The target is a GCN5-like N-acetyltransferase from Halobacteriales.

Target sequence: MDVRFRDATQADVDRLCEVNRAAIEAVGNEQYNERQISAWKSGVDASLYPIGDAETHFLVAETDEHVIGFGWMKPEADEYFTVDVHGEITGMYVHPSAAGKGIGTRLLDKLERFAREASVDSLGLWASLNAVPFYKKCGYKTVTEQTLEYDDGTEVPVEEMKRMLD

Starting nanobody, numbered sequentially along the chain: QVQLVESGGGMVQPGGSLRLSCAASGFKFSRSPMSWVRRAPGKGPEWVSYISTTGTNTLYADSVKGRFTISRDNAKNTLYLQMNSLKPEDTALYYCARINESFGSPDYWGQGTQVTVSS

Structure prediction before any mutation:
Amino acid sequence: MDVRFRDATQADVDRLCEVNRAAIEAVGNEQYNERQISAWKSGVDASLYPIGDAETHFLVAETDEHVIGFGWMKPEADEYFTVDVHGEITGMYVHPSAAGKGIGTRLLDKLERFAREASVDSLGLWASLNAVPFYKKCGYKTVTEQTLEYDDGTEVPVEEMKRMLD
Amino acid sequence: QVQLVESGGGMVQPGGSLRLSCAASGFKFSRSPMSWVRRAPGKGPEWVSYISTTGTNTLYADSVKGRFTISRDNAKNTLYLQMNSLKPEDTALYYCARINESFGSPDYWGQGTQVTVSS
């Protein structure tokens, strides 16, 4: 599998939604129940993706056929973290057909490189529970639990995590 | 600094109307989907309505559908909620909320504006 990384464009948005929903569905019922997975999928919306925002680095991973993963970072973290962090990894998703092939690690490495190039010294993120072991292996530490509440009242726990960059 | 400031609440009789406003600053409002959420006395938060970044997609809780209309003016960084045919059960503190880009759920809230519908 030959994988390339490039900046996202508006032409990608429908495929990004497909990858996003597929990644959420593939989490299964080990960490979340069916209602929680459905609520999380309901939050997928093409208008949320900050493609073209000068303050955001939005990266896709693609094969010759289509996009199989994506993620984005902001050099200045938003105000929803409980601790001080300089920048953030706002989202990251890999299509389940490409799972277990190191795509997530390669996406994160590239997003962290953008952060270092912008002189960012720490990154925060909110991790779904299934992704916590992955981020821990990548040097992130749990700060606290956060709870998402969707419009049907469904609560989805996530973890706020932080990493200091070298 | 992110700020969301709600206004336009007050007392109104059943069947009356109110228009709420939410003035946003400190972030790129036009790139953020928004919601209205309310808290009745002694209850937890209840989602009311959602609007996409461009205003082209809107959603409503069943309890307000057909009576409330969400809108936004991106040039003025302002979110609105038109509330018609108000009922006593609409009595609550109403908050505007910003929607998280990754999870699609609220991540920042204003201080709220009180709506009281008294019979």

All structures and binding outcomes described here come from prediction, and none has been measured.

## Design 1

The swaps P33Y in CDR1 and S102A and S105R in CDR3 make predicted binding much weaker. In the starting binder, Pro33 rests on target Leu48, Ser105 lies against target Tyr150, and Ser102 hydrogen-bonds to target Tyr93 and the Thr90 backbone. Alanine removes that hydroxyl, while tyrosine and arginine add bulk. The variant cannot be placed reliably, so these are only likely causes.

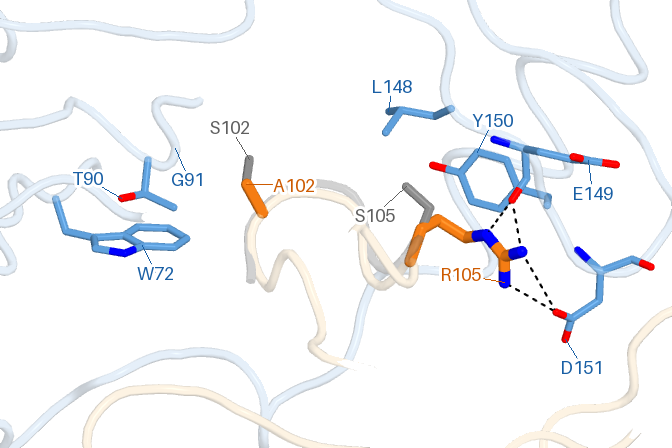
S102A and S105R near target Trp72, Thr90 and Tyr150, with old side chains in gray, new ones in orange and target residues in blue. Throughout, dashed lines are the polar contacts of just the one model drawn; only those that persist from model to model count as bonds in the text.

## Design 2

Combining S102A and S105R with T54S in CDR2 is strongly disfavored by the calculation. Again, no dependable binding mode emerges. Binder Thr54 has no stable contact to lose, which points to the two CDR3 swaps shared with design 1, without separating them.

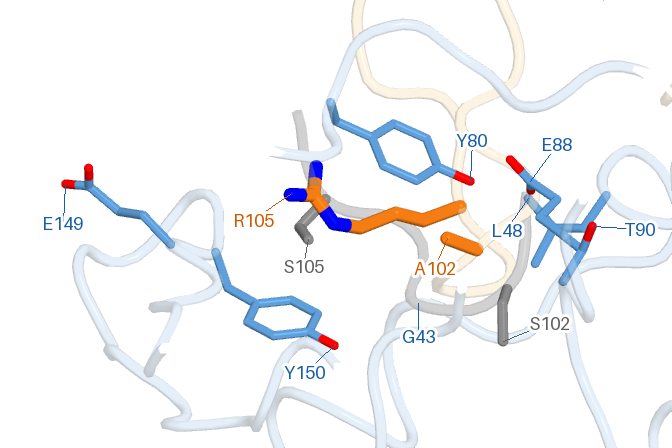
S102A and S105R with target Leu48, Tyr80, Thr90 and Tyr150.

## Design 3

T53R in CDR2 and G104N in CDR3 are predicted to impair binding severely. Binder Thr53 only grazes target Ser47, and binder Gly104 lies just within reach of target Gly43, Leu48 and Tyr150. The variant's placement is uncertain, but a side chain at 104 may crowd these neighbors or disturb a turn that needs glycine.

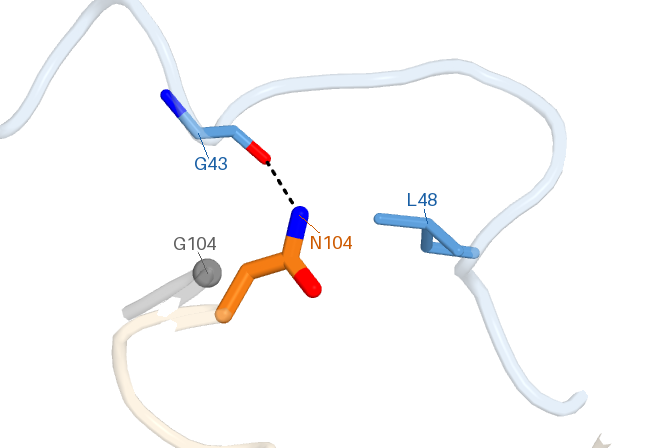
G104N beside target Gly43 and Leu48.

## Design 4

With S32Y in CDR1, T53R in CDR2 and P106I in CDR3, predicted binding is stronger. All three positions previously make little or no contact. Binder Tyr32 now hydrogen-bonds to target Asp78, and Arg53 lies against target Pro50. Binder Ile106 meets target Asp151 and forms a backbone hydrogen bond with target Glu149, plausibly because replacing proline frees an amide NH. Some polar contacts disappear, including binder Arg98's salt bridge to target Asp78.

Arg53 is tolerated here, which implicates G104N in design 3. This design replaces the start as the parent sequence.

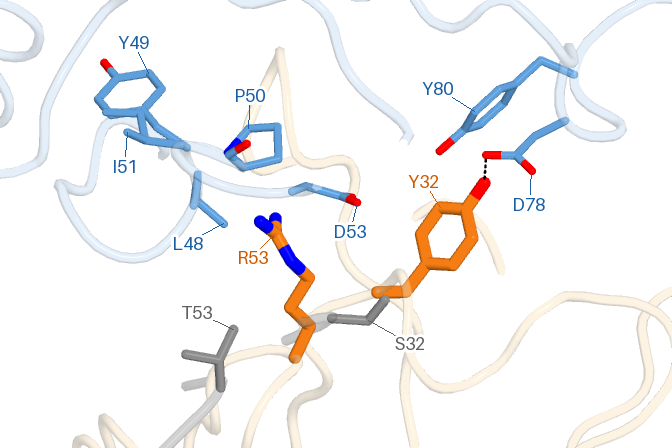
T53R and S32Y with target Pro50, Asp53 and Asp78.

## Design 5

The calculation heavily disfavors R53F, G104N and S105Y together. In the parent sequence, Arg53 contacts target Pro50, and Ser105 fits against target Leu148 and Tyr150. The new contacts are unresolved, but enlarging two adjacent CDR3 residues probably overfills this site.

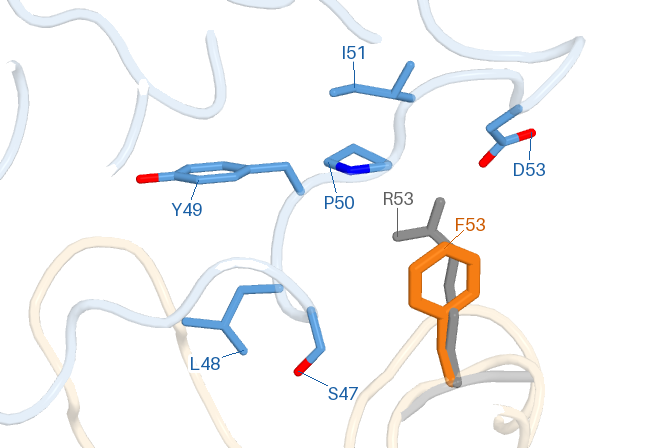
R53F laid onto the parent's pose, near target Ser47, Leu48 and Pro50.

## Design 6

Three CDR3 swaps, R98W, G104E and I106K, give far weaker predicted binding. No reliable complex results. Tryptophan cannot keep binder Arg98's salt bridge to target Glu79, lysine replaces the isoleucine beside target Asp151, and glutamate brings bulk and charge to the glycine position. Any of these could contribute.

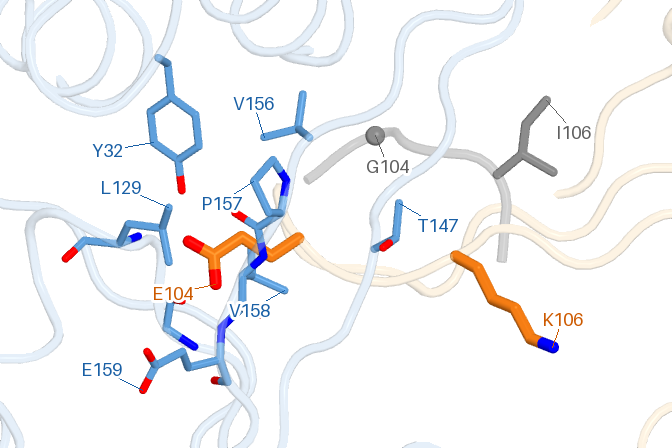
G104E and I106K laid onto the parent's pose, with target Leu129, Thr147 and Val158.

## Design 7

F27H and P33I, both in CDR1, are predicted to improve binding. Binder Ile33 keeps proline's contact with target Leu48 and extends to target Ser47, whereas His27 gives up a marginal contact with target Glu79. Binder Tyr50 regains a hydrogen bond to target Asp45, Arg53 gains one to the target Ser47 backbone, and Arg98 moves its salt bridge from target Glu79 to Asp78. The benefit may lie in this wider adjustment. Both swaps enter the parent sequence.

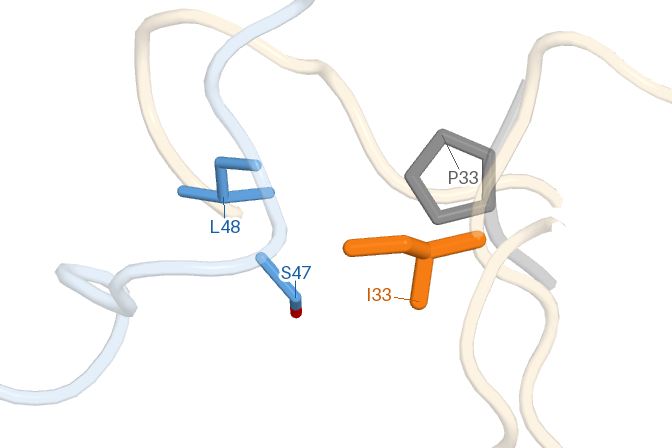
P33I beside target Ser47 and Leu48.

## Design 8

Predicted binding is much weaker with the CDR3 swaps E101Q, S102A and Y108M. In the parent sequence, Glu101 hydrogen-bonds to target Trp72, Ser102 to target Thr90 and Tyr93, and Tyr108 to the target Tyr80 backbone. Removing a charge and two hydroxyls probably undermines this network, although the variant's geometry is uncertain.

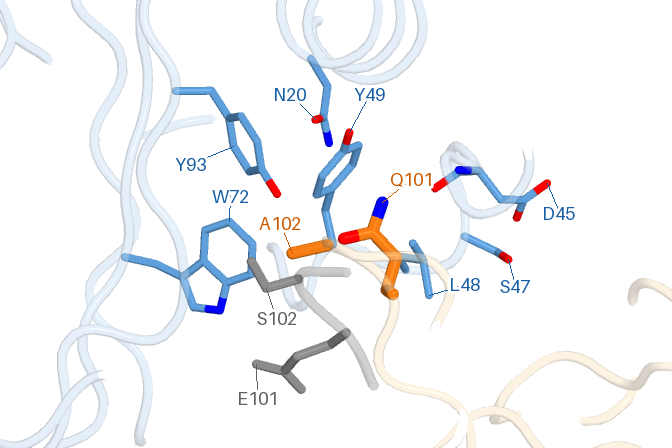
S102A and E101Q laid onto the parent's pose, with target Leu48, Trp72 and Tyr93.

## Design 9

I33N, R53K and F103L, one in each CDR, are strongly disfavored. The binder finds no well-defined position. The parent's Phe103 occupies a hydrophobic pocket of target Trp40, Trp126, Leu148 and Val158, which leucine would fill less fully. Asparagine is a more polar partner for target Leu48, and lysine may not reproduce Arg53's hydrogen bonds to the target backbone.

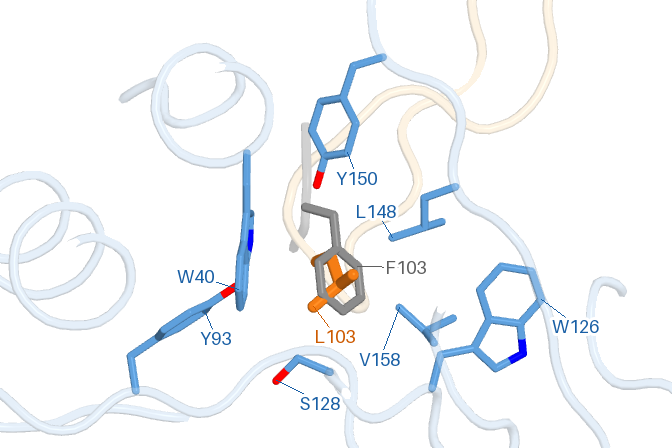
F103L among target Trp40, Trp126, Leu148 and Val158.

## Design 10

T54S in CDR2, with N100R and S105R in CDR3, is predicted to impair binding greatly. Binder Ser54 brushes target Asp53, and Arg100 lies against target Tyr80 and Trp126, where asparagine made little contact. Binder Arg105 trades serine's contact with target Tyr150 for a hydrogen bond to the target Glu149 backbone. The binder shifts, and its Tyr32 loses the hydrogen bond to target Asp78, suggesting that the arginines fit only by displacing it.

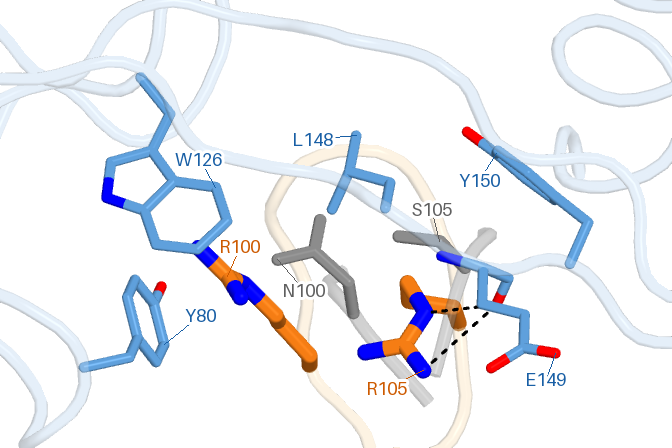
S105R and N100R with target Tyr80, Trp126 and Glu149.

## Design 11

Y50Q in CDR2 and S105W in CDR3 leave predicted binding far weaker. Binder Gln50 loses tyrosine's hydrogen bonds to target Asp45 and Ser47. Binder Trp105 adds contact with target Trp126, but nearby Ser102 loses its contact with target Trp72 and a hydrogen bond to target Tyr93. The large ring may unseat the loop.

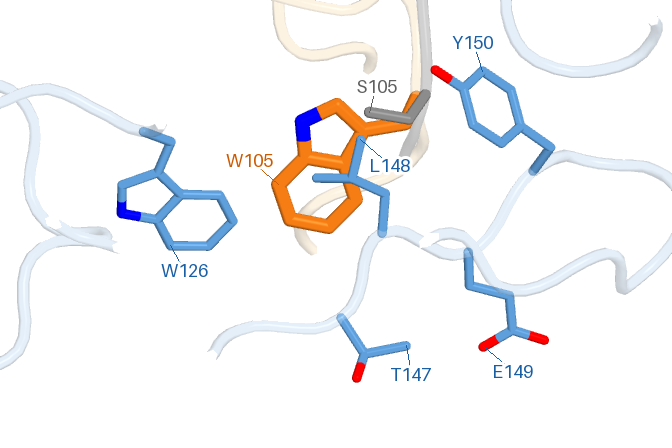
S105W beside target Trp126, Leu148 and Tyr150.

## Design 12

Pairing R31L in CDR1 with F103L in CDR3 is heavily disfavored by the calculation. Leucine cannot form binder Arg31's salt bridges to target Asp53 and Glu55, and the target's hydrophobic pocket loses its aromatic partner. Both losses plausibly matter, though no trustworthy complex is available to inspect.

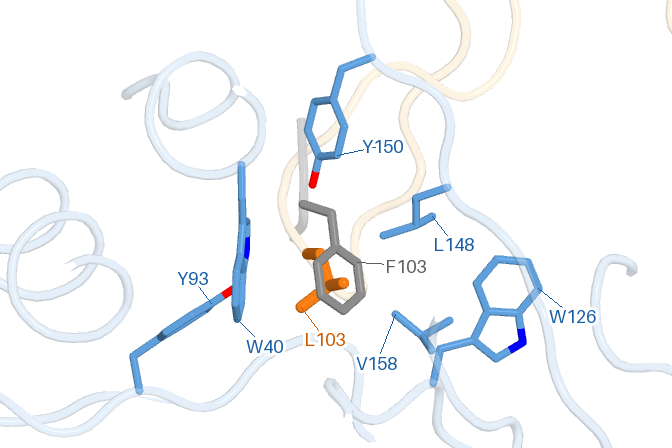
F103L with target Trp40, Tyr93, Trp126 and Tyr150.

## Design 13

K28T, R53S and S105R, spanning the three CDRs, sharply weaken predicted binding. Binder Thr28 loses lysine's salt bridge to target Glu76, and Ser53 gives up arginine's hold on target Ser47, Leu48 and Pro50. Binder Arg105 reaches target Tyr80 and Trp126 but, as in design 10, leaves target Tyr150. New binder contacts with target Asp151 apparently do not compensate.

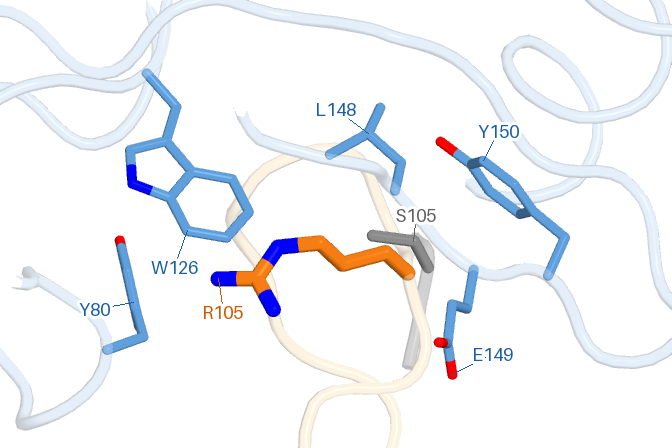
S105R among target Tyr80, Trp126, Leu148 and Tyr150.

## Design 14

R53T in CDR2, with S105R and I106M in CDR3, is predicted to impair binding severely. The binder's placement is unresolved. Threonine is probably too short for Arg53's hydrogen bonds, and S105R again enlarges a closely fitted residue. Methionine could retain the backbone bond to target Glu149, so its role is unclear.

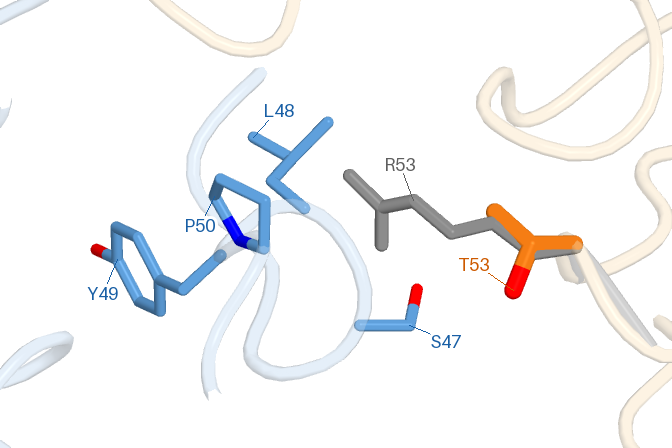
R53T laid onto the parent's pose, near target Ser47, Leu48 and Pro50.

## Design 15

The calculation strongly disfavors K28R, Y50A and F103L, one swap per CDR. Arginine preserves the charge facing target Glu76, so the likelier costs are the loss of binder Tyr50's hydrogen bonds to target Asp45 and Ser47 and the smaller pocket residue at 103. The modelled complex is too uncertain to confirm this.

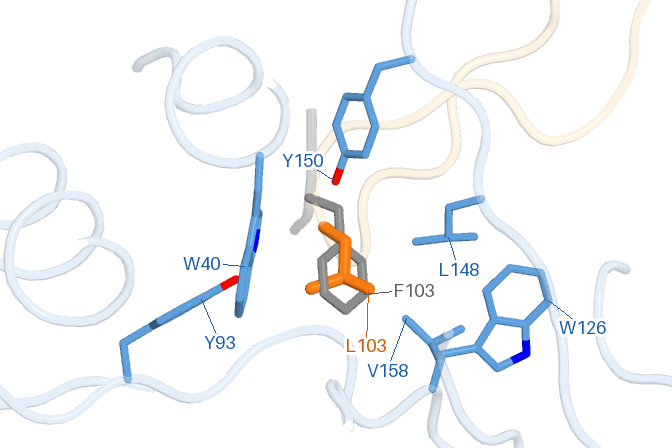
F103L near target Trp40, Trp126 and Val158.

## Design 16

K28T and I33P in CDR1, with Y50L in CDR2, give stronger predicted binding. Binder Leu50 replaces tyrosine's hydrogen bonds with close contact against target Asp45 and Leu48, and binder Ser52 and Asn57 now meet target Ser47. A smaller nonpolar residue may let CDR2 settle closer.

The gain comes even though Thr28 loses the salt bridge to target Glu76 and Pro33 touches only target Leu48. K28T alone is therefore unlikely to explain design 13. This design becomes the parent sequence.

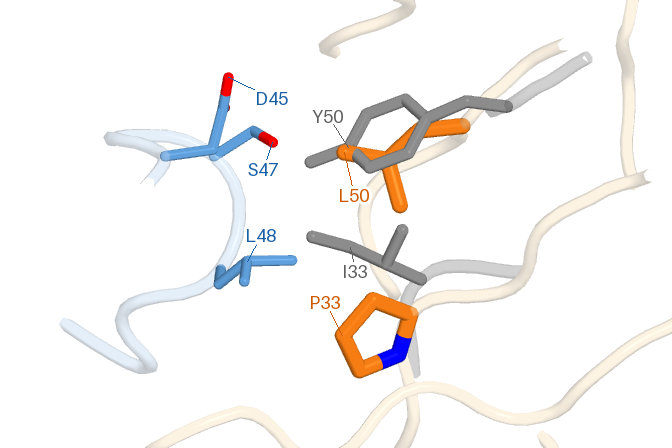
Y50L and I33P beside target Asp45, Ser47 and Leu48.

## Design 17

With R98V and F103L in CDR3, predicted binding is much weaker. Binder Val98 loses the salt bridge to target Glu79. Binder Leu103 keeps the backbone hydrogen bond to target Tyr150 and still touches target Trp40 and Leu148, but no longer reaches target Trp126 or Val158. This suggests an underfilled pocket, though neither swap is tested alone.

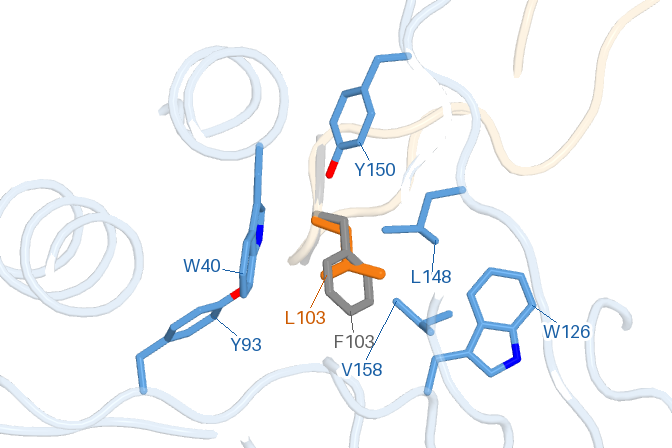
F103L with target Trp40, Trp126, Leu148 and Val158.

## Final sequence and target preferences

Design 16 is the best overall, with far stronger predicted binding than the start. It carries F27H, K28T, S32Y, Y50L, T53R and P106I.

Final sequence: QVQLVESGGGMVQPGGSLRLSCAASGHTFSRYPMSWVRRAPGKGPEWVSLISRTGTNTLYADSVKGRFTISRDNAKNTLYLQMNSLKPEDTALYYCARINESFGSIDYWGQGTQVTVSS

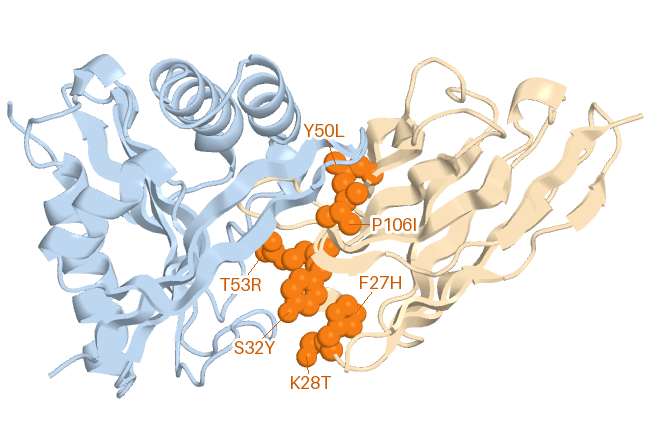
The final complex, with the target pale blue, the binder pale orange and side chains that differ from the start as orange spheres.

Because every design combines swaps, preferences at single positions are inferences. The predictions favor an interface centered on the binder's CDR3: Glu101 pairing with target Lys74 and Trp72, the Ser102 hydroxyl bonding to target Thr90 and Tyr93, and aromatic Phe103 filling the hydrophobic pocket. They favor keeping Gly104 and Ser105 small, with Ile106 offering its backbone to target Glu149.

Around this core, the favored binder presents Arg31, Tyr32 and Arg98 to the target's acidic Glu55, Asp78 and Glu79, respectively. Its nonpolar Pro33 and Leu50 cover target Leu48, and the long Arg53 side chain lies along target Pro50. A positive charge at binder position 28 appears dispensable. The predictions disfavor designs that enlarge positions 104 or 105, remove the Ser102 hydroxyl, shrink Phe103 to leucine, or replace Arg31 or Arg98 with hydrophobic residues.